# Nanobody design against an Actinomycetota cupin domain-containing protein

Target, a cupin domain-containing protein from Actinomycetota: MAKFNVFTGKAPKDKSDPEGYHTGMARFGNRIGAGLIGGSLYELPPGQSICPYHFEYGDEEWLIVLQGRPTLRRPRGTQRLAPGDVVCFPPGPDGAHKVTNRTEETVRVLMVSTRNEPSVAVYPDSDKVGVWPGGKESLMLHRKDGNVDYWEGET

Starting nanobody, numbered sequentially: QVQLVESGGGLVQAGGSLRLSCAASGRTVSDLLVAWFRQAPGKEREFVAAVLWDGLTGYADSVKGRFTISRDNAKNTVFLQMNSLKPEDTAVYYCAAITLEELRYRRRSSFYWGQGTQVTVSS

Backbone model:
Amino acid sequence: MAKFNVFTGKAPKDKSDPEGYHTGMARFGNRIGAGLIGGSLYELPPGQSICPYHFEYGDEEWLIVLQGRPTLRRPRGTQRLAPGDVVCFPPGPDGAHKVTNRTEETVRVLMVSTRNEPSVAVYPDSDKVGVWPGGKESLMLHRKDGNVDYWEGET
Amino acid sequence: QVQLVESGGGLVQAGGSLRLSCAASGRTVSDLLVAWFRQAPGKEREFVAAVLWDGLTGYADSVKGRFTISRDNAKNTVFLQMNSLKPEDTAVYYCAAITLEELRYRRRSSFYWGQGTQVTVSS
Repeated sequence: MAKFNVFTGKAPKDKSDPEGYHTGMARFGNRIGAGLIGGSLYELPPGQSICPYHFEYGDEEWLIVLQGRPTLRRPRGTQRLAPGDVVCFPPGPDGAHKVTNRTEETVRVLMVSTRNEPSVAVYPDSDKVGVWPGGKESLMLHRKDGNVDYWEGET
Repeated sequence: QVQLVESGGGLVQAGGSLRLSCAASGRTVSDLLVAWFRQAPGKEREFVAAVLWDGLTGYADSVKGRFTISRDNAKNTVFLQMNSLKPEDTAVYYCAAITLEELRYRRRSSFYWGQGTQVTVSS
């Protein structure tokens, strides 16, 4: 049956990705027949991040460092990780995270998550809320309406 | 456990306004994510607006600036104020909800759904 090797597998870049997010990705979960758990391999050149700072209410996600020393931002602060480190991002604000390569070497990480529906993702830096009600529907919505402070209590 | 009843739909001329209501029972609306969806004939259901349990709101691009979602905890009701209505806003509007607890602990795999209310915008 289908397999994917996370050490030798390729993570191609999407040329349409915005500046700061030119990171290679391979969504291997679907390739190996996963239905309940998703998995992606990311390859981060120097200076790049996987995705904006966010948390989810519908899914638990794990970061597994394969190569290099990524910087992990969480609500309590930032820390440099090392190969072999595993970090859990639980559902809710305490699971907010952003993964950035601030080194001069390539970083490779796995992101493994549950695939629950419905799910809500919150993007605190950009004031966006993503809603995944189920099936193939997904929407990214902007919170900028001029009448709500999303970052209540943020310092 | 949560029941949702939509009301306030109807026929309105383009440029007009309607206010939809989603009355919740079984749980306090401040414990819910409440979202409005709409489905036009022959089209897929699409997201319109949401209010989270902490009061955070969000909108689809197609309605931003025209629609406002709000919550009245005393009435246990979520409202969708729809202004500057267009014929393309014609659809059945559905209220959907789920609690933070159900999402976080995965006690439920889908929203609770109302039965829908028809909105028709004539040109």

All structures and binding effects described here were predicted by computation, and none was measured.

## CDR2 and the surface around target Tyr57

Once Y59N and R104T were introduced in trial 1, the nanobody became a far tighter binder in the prediction. In CDR2, Tyr59 had only grazed target Leu141, whereas Asn59 made a backbone hydrogen bond with target Asn147. In CDR3, the compact Thr104 settled against target Tyr57 and Pro91, which arginine had scarcely touched. Binder Trp53 also gained contact with target Val120, and binder Asp54 formed a salt bridge with target Arg143. The smaller side chains may have let both loops sit closer, though neither mutation could be credited alone. This design became the incumbent.

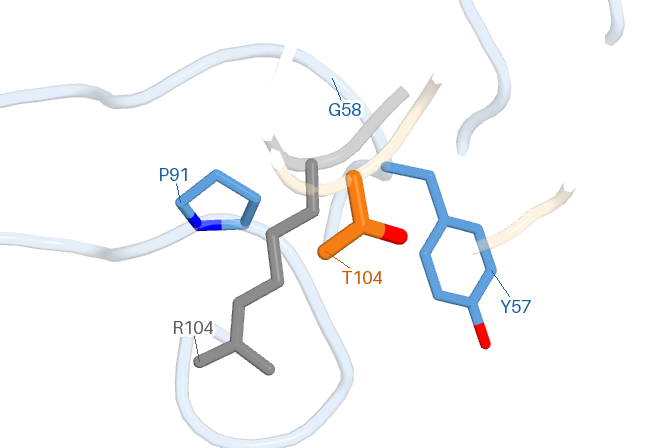
R104T beside target Tyr57 and Pro91, with the old side chain gray, the new one orange and target residues blue. Only one of the repeated predictions is pictured each time, with dashes for its possible hydrogen bonds; only those that persist from model to model count as bonds in the text.

Trial 2, L56I with L100N, amounted to a large downgrade in predicted binding. Leu56 in CDR2 had rested against target Val129, Leu141 and Arg143, and Leu100 in CDR3 against target Tyr57. The variant could not be placed reliably, leaving its contacts unknown. Isoleucine's earlier branching may have fitted poorly, or polar asparagine may have been a poor partner for the aromatic ring.

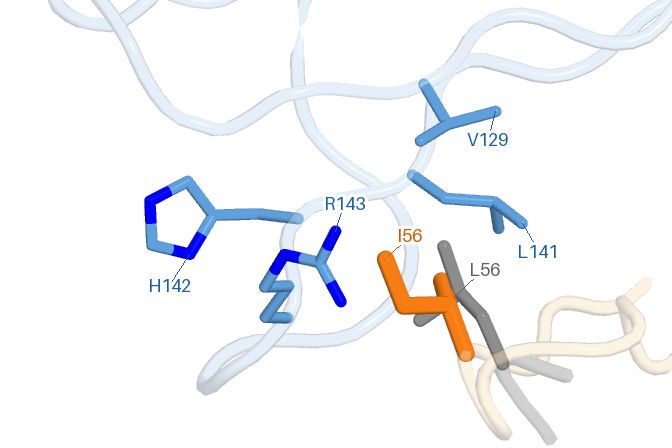
L56I with target Val129, Leu141 and Arg143.

For W53V and L100H in trial 3, computed binding was far lower than the incumbent's. Both original residues had leaned on target Tyr57, with Trp53 also reaching target Val120. No dependable complex emerged, but a smaller residue and a more polar one plausibly stripped hydrophobic cover from that tyrosine.

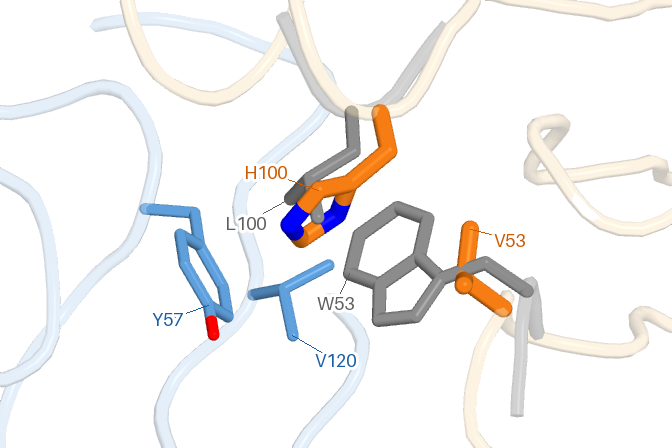
W53V and L100H overlaid on the incumbent's pose, near target Tyr57 and Val120.

## Target Gly58 and the strands near Arg143

With L52Y and L103V in trial 4, the nanobody was predicted to become a much weaker binder. Leu52 in CDR2 had covered Val129 and Val131 on a target strand. Leu103 in CDR3 had contacted target Tyr57, Pro118 and Val120, while its backbone hydrogen-bonded to that of target Gly58. The new arrangement was uncertain. Tyrosine may have crowded the strand, and valine may have lacked leucine's reach.

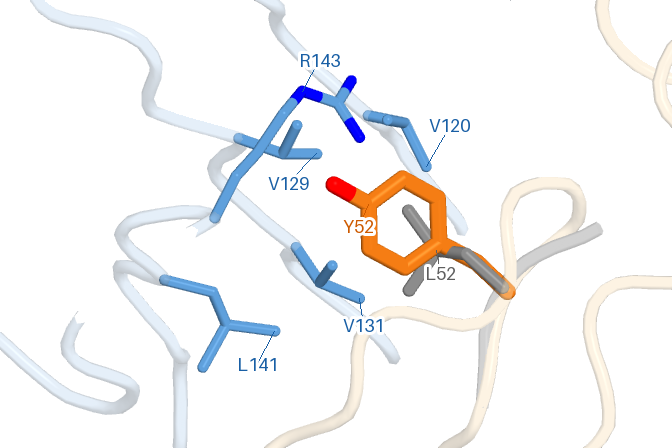
L52Y overlaid on the incumbent's pose, near target Val129 and Val131.

In trial 5, D54G with L103Y was a steep downgrade to modelled binding, and gave no trustworthy structure. Glycine removed the carboxylate that had paired with target Arg143, while tyrosine may have been too bulky for leucine's place beside target Tyr57 and Pro118.

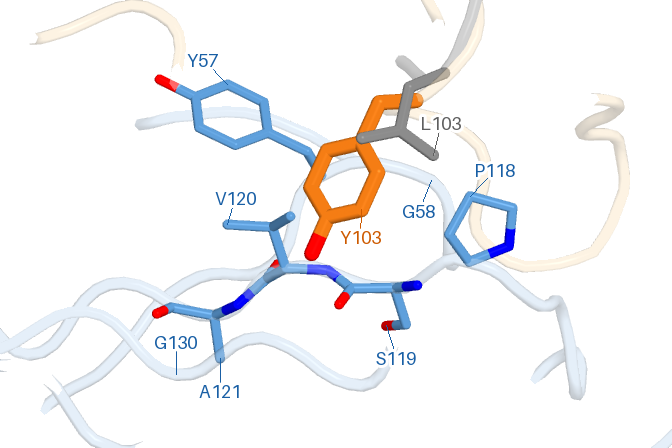
L103Y overlaid on the incumbent's pose, among target Tyr57, Gly58, Pro118 and Val120.

For L103F and F111M in trial 6, expected binding was much lower. Both CDR3 positions had touched target Pro118, and their new contacts could not be established. Since both replacements were nonpolar, shape apparently mattered as well as hydrophobicity at one or both sites.

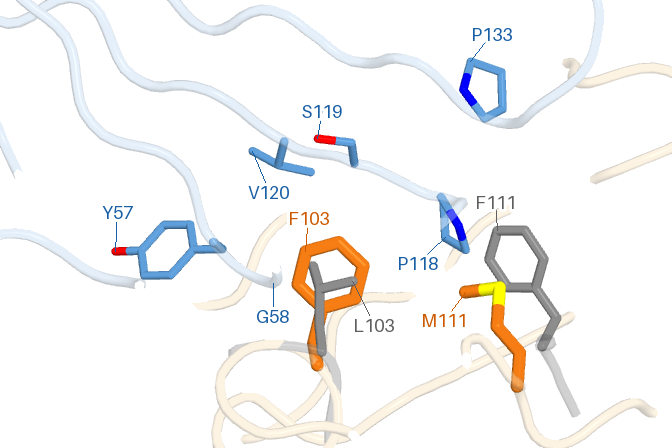
L103F and F111M with target Tyr57, Pro118 and Pro133.

Once trial 7 introduced L56F and G58L, the modelled binder became far weaker. Binder Gly58 had lain at the edge of contact with target Leu139, Leu141 and Asn147, and binder Leu56 already pressed on that same Leu141. Added bulk could have pushed CDR2 off these strands, although the variant's placement was too doubtful to tell.

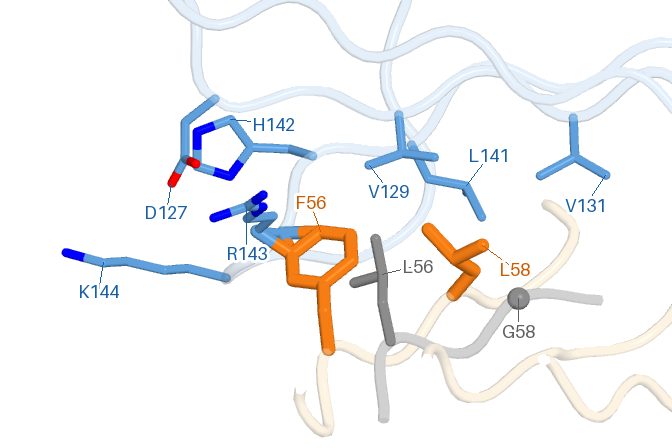
L56F and G58L with target Val129, Val131, Leu141 and Arg143.

D54Y with R106V, in trial 8, counted as a major predicted downgrade. Arg106 in CDR3 had hydrogen-bonded to the target backbone at Gly58, Glu117 and Pro118 and lain against target Gly58 and Asn116. Valine offered no side-chain donors, and Tyr54 had no charge for target Arg143. Without a reliable complex or single mutations, these losses could not be separated.

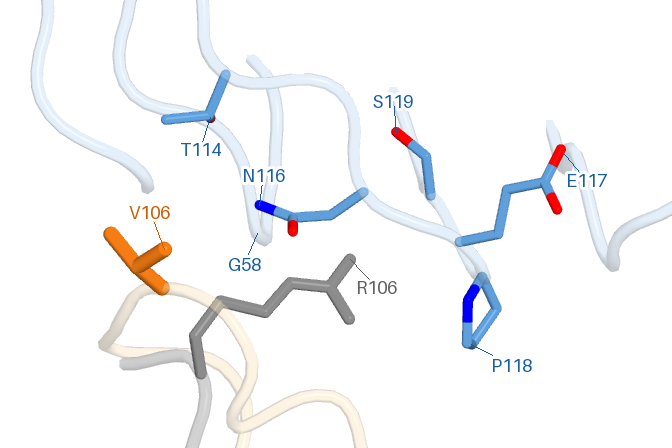
R106V overlaid on the incumbent's pose, near target Gly58, Asn116, Glu117 and Pro118.

For D54Q and L103R in trial 9, predicted binding fell sharply, and the binding geometry was unresolved. Glutamine was polar but could not keep the salt bridge to target Arg143. Arginine put a charge where leucine had met the largely nonpolar target Tyr57, Pro118 and Val120, probably at a cost in desolvation. The trial 1 design remained the incumbent.

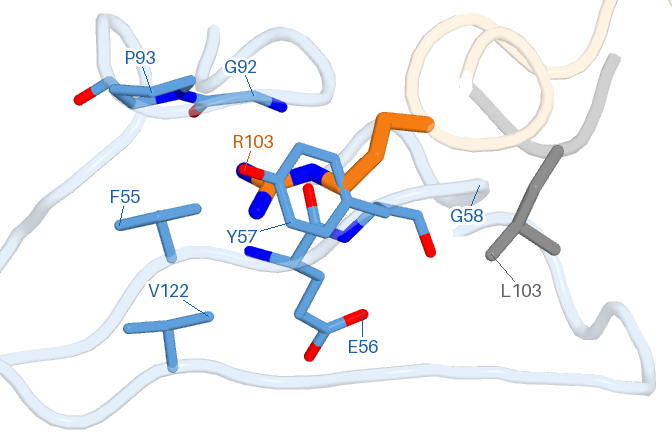
L103R overlaid on the incumbent's pose, near target Glu56, Tyr57 and Gly58.

## CDR3 and the loop around target Pro118

Once I98V and R106S were introduced in trial 10, the nanobody became a tighter predicted binder. Val98 in CDR3 preserved isoleucine's contact with target Pro118. Ser106 gave up arginine's hydrogen bonds and had no persistent partner on the target. Leu33 in CDR1 now met target Pro118, while binder Leu103 drew away from target Val120 and binder Thr104 from target Pro91.

These contacts did not readily explain the gain. They did suggest that Arg106 was dispensable, at least alongside Val98, perhaps because immobilizing and desolvating it offset its hydrogen bonds. Both mutations were carried forward.

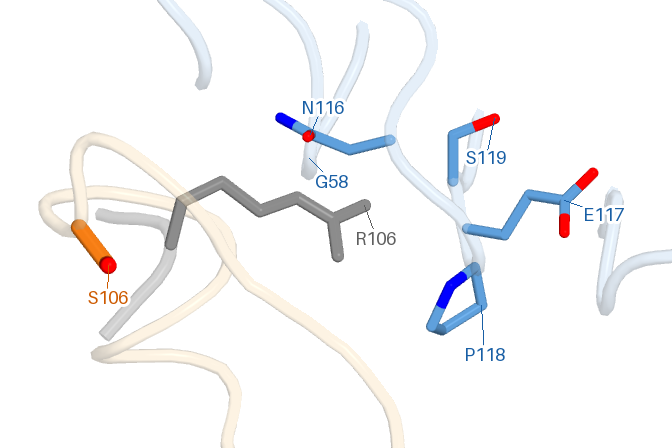
R106S with target Gly58, Asn116, Glu117 and Pro118.

Trial 11, L52F with F111T, was a large computed downgrade from the new incumbent. Leu52 had sat on target Val129 and Val131, and Phe111 against target Pro118 and Pro133. No credible placement was found. A ring at position 52 may again have been too large, while threonine lacked the broad aromatic face that suits proline.

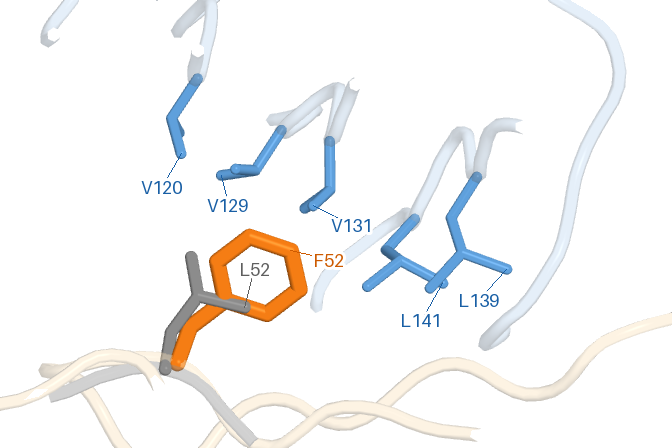
L52F overlaid on the incumbent's pose, near target Val129 and Val131.

For N59Y and L103I in trial 12, modelled binding was far lower, with no clear picture of the new contacts. Restoring tyrosine may have disturbed the backbone hydrogen bond with target Asn147. Isoleucine, although the same size as leucine, branches next to the backbone and could have strained the pairing with target Gly58.

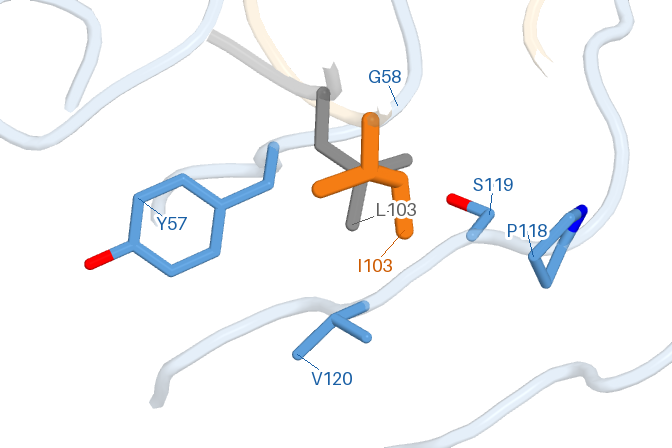
L103I with target Tyr57, Gly58 and Pro118.

## CDR2 against target Leu141 and Arg143

With L56S and T104R in trial 13, the nanobody became a much weaker binder in the calculation. Leu56 had covered target Val129, Leu141 and Arg143, but the small, polar serine only brushed the latter two. The restored Arg104 lay against target Tyr57, which Thr104 had by then touched only lightly. Binder Arg107 gained a backbone hydrogen bond with target Asn116, and binder Leu33 lost target Pro118. Reduced hydrophobic packing was a likely cause, though the arginine may also have contributed. Neither mutation was kept.

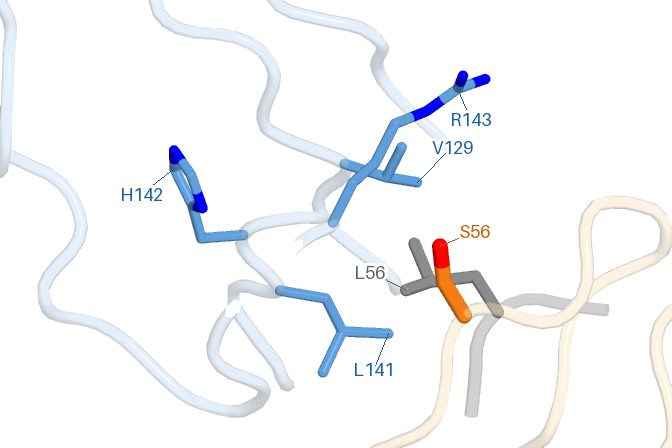
L56S with target Val129, Leu141 and Arg143.

In trial 14, D54E with T57E was an upgrade to predicted binding. Glu54 retained the salt bridge with target Arg143, and Glu57, like threonine before it, merely skimmed target Leu141. The longer acid at position 54 may have reached the arginine more comfortably, but the unchanged contacts left the cause open. Both mutations entered the incumbent.

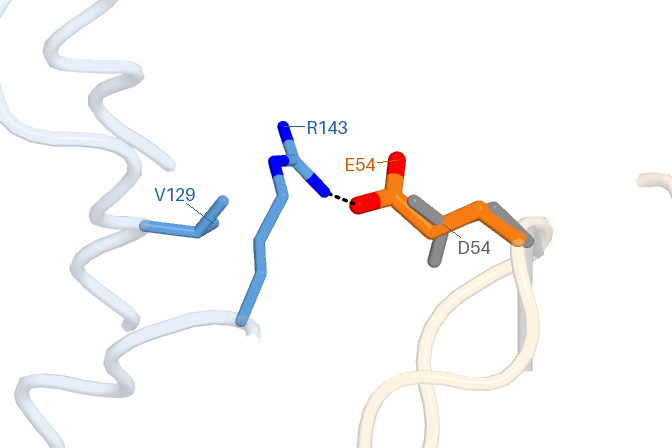
D54E with target Val129 and Arg143.

For E54Q and L103F in trial 15, expected binding was far lower, and the complex could not be modelled with confidence. Glutamine kept glutamate's length but lost the charge facing target Arg143. Phenylalanine may again have crowded leucine's site at target Tyr57 and Gly58. The incumbent stood.

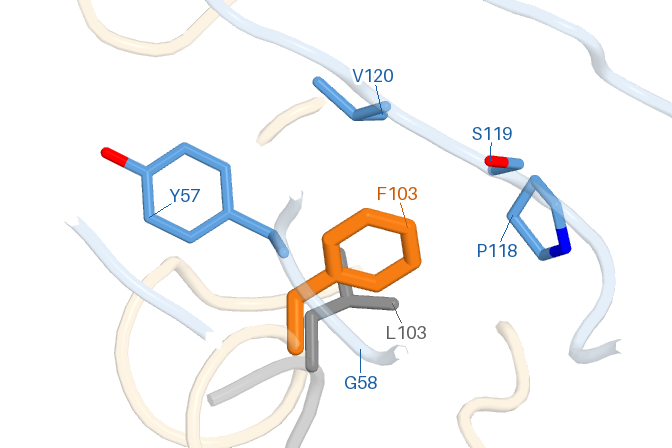
L103F with target Tyr57, Gly58 and Pro118.

## The whole interface

The best design came from trial 14 and carried D54E, T57E, Y59N, I98V, R104T and R106S. It was predicted to bind far better than the starting nanobody, through a confidently modelled interface.

Final sequence: QVQLVESGGGLVQAGGSLRLSCAASGRTVSDLLVAWFRQAPGKEREFVAAVLWEGLEGNADSVKGRFTISRDNAKNTVFLQMNSLKPEDTAVYYCAAVTLEELTYSRRSSFYWGQGTQVTVSS

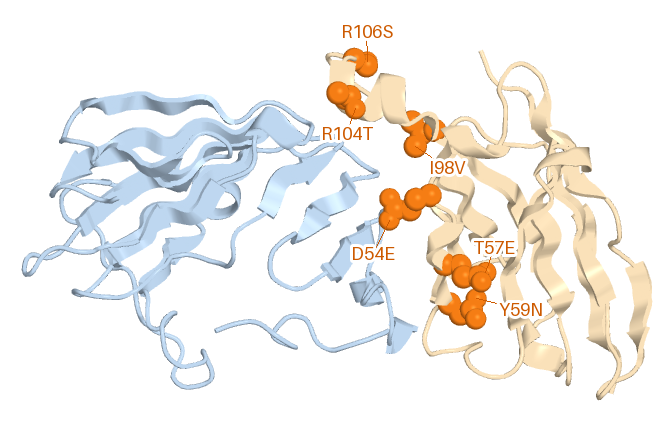
The final complex, with the target pale blue, the binder pale orange and side chains that differ from the start as orange spheres.

The predictions favored a closely fitted hydrophobic surface. Binder Trp53, Leu100 and Leu103 gathered around target Tyr57, with Leu103 also pairing backbone to backbone with target Gly58. Binder Leu33, Val98 and Phe111 covered target Pro118, and the framework aromatics Phe37 and Phe47 met target Pro133. Binder Leu52 and Leu56 lay across the target strands bearing Val120, Val129, Val131 and Leu141. Around this core, the better designs had an acid at binder position 54 for target Arg143 and compact polar residues at binder positions 59, 104 and 106. Binder Glu46 remained close to target Glu137, a possible repulsion that went untested.

The predictions disfavored variants that removed the acid at position 54, put rings at 52, added bulk at 58, or replaced Trp53, Leu56, Leu100, Leu103 or Phe111. Because mutations always came in pairs, each preference remained an inference. The most repeated evidence supported a negative charge at binder position 54 and leucine at 103, where smaller, isomeric, aromatic and charged replacements all accompanied large losses in predicted binding.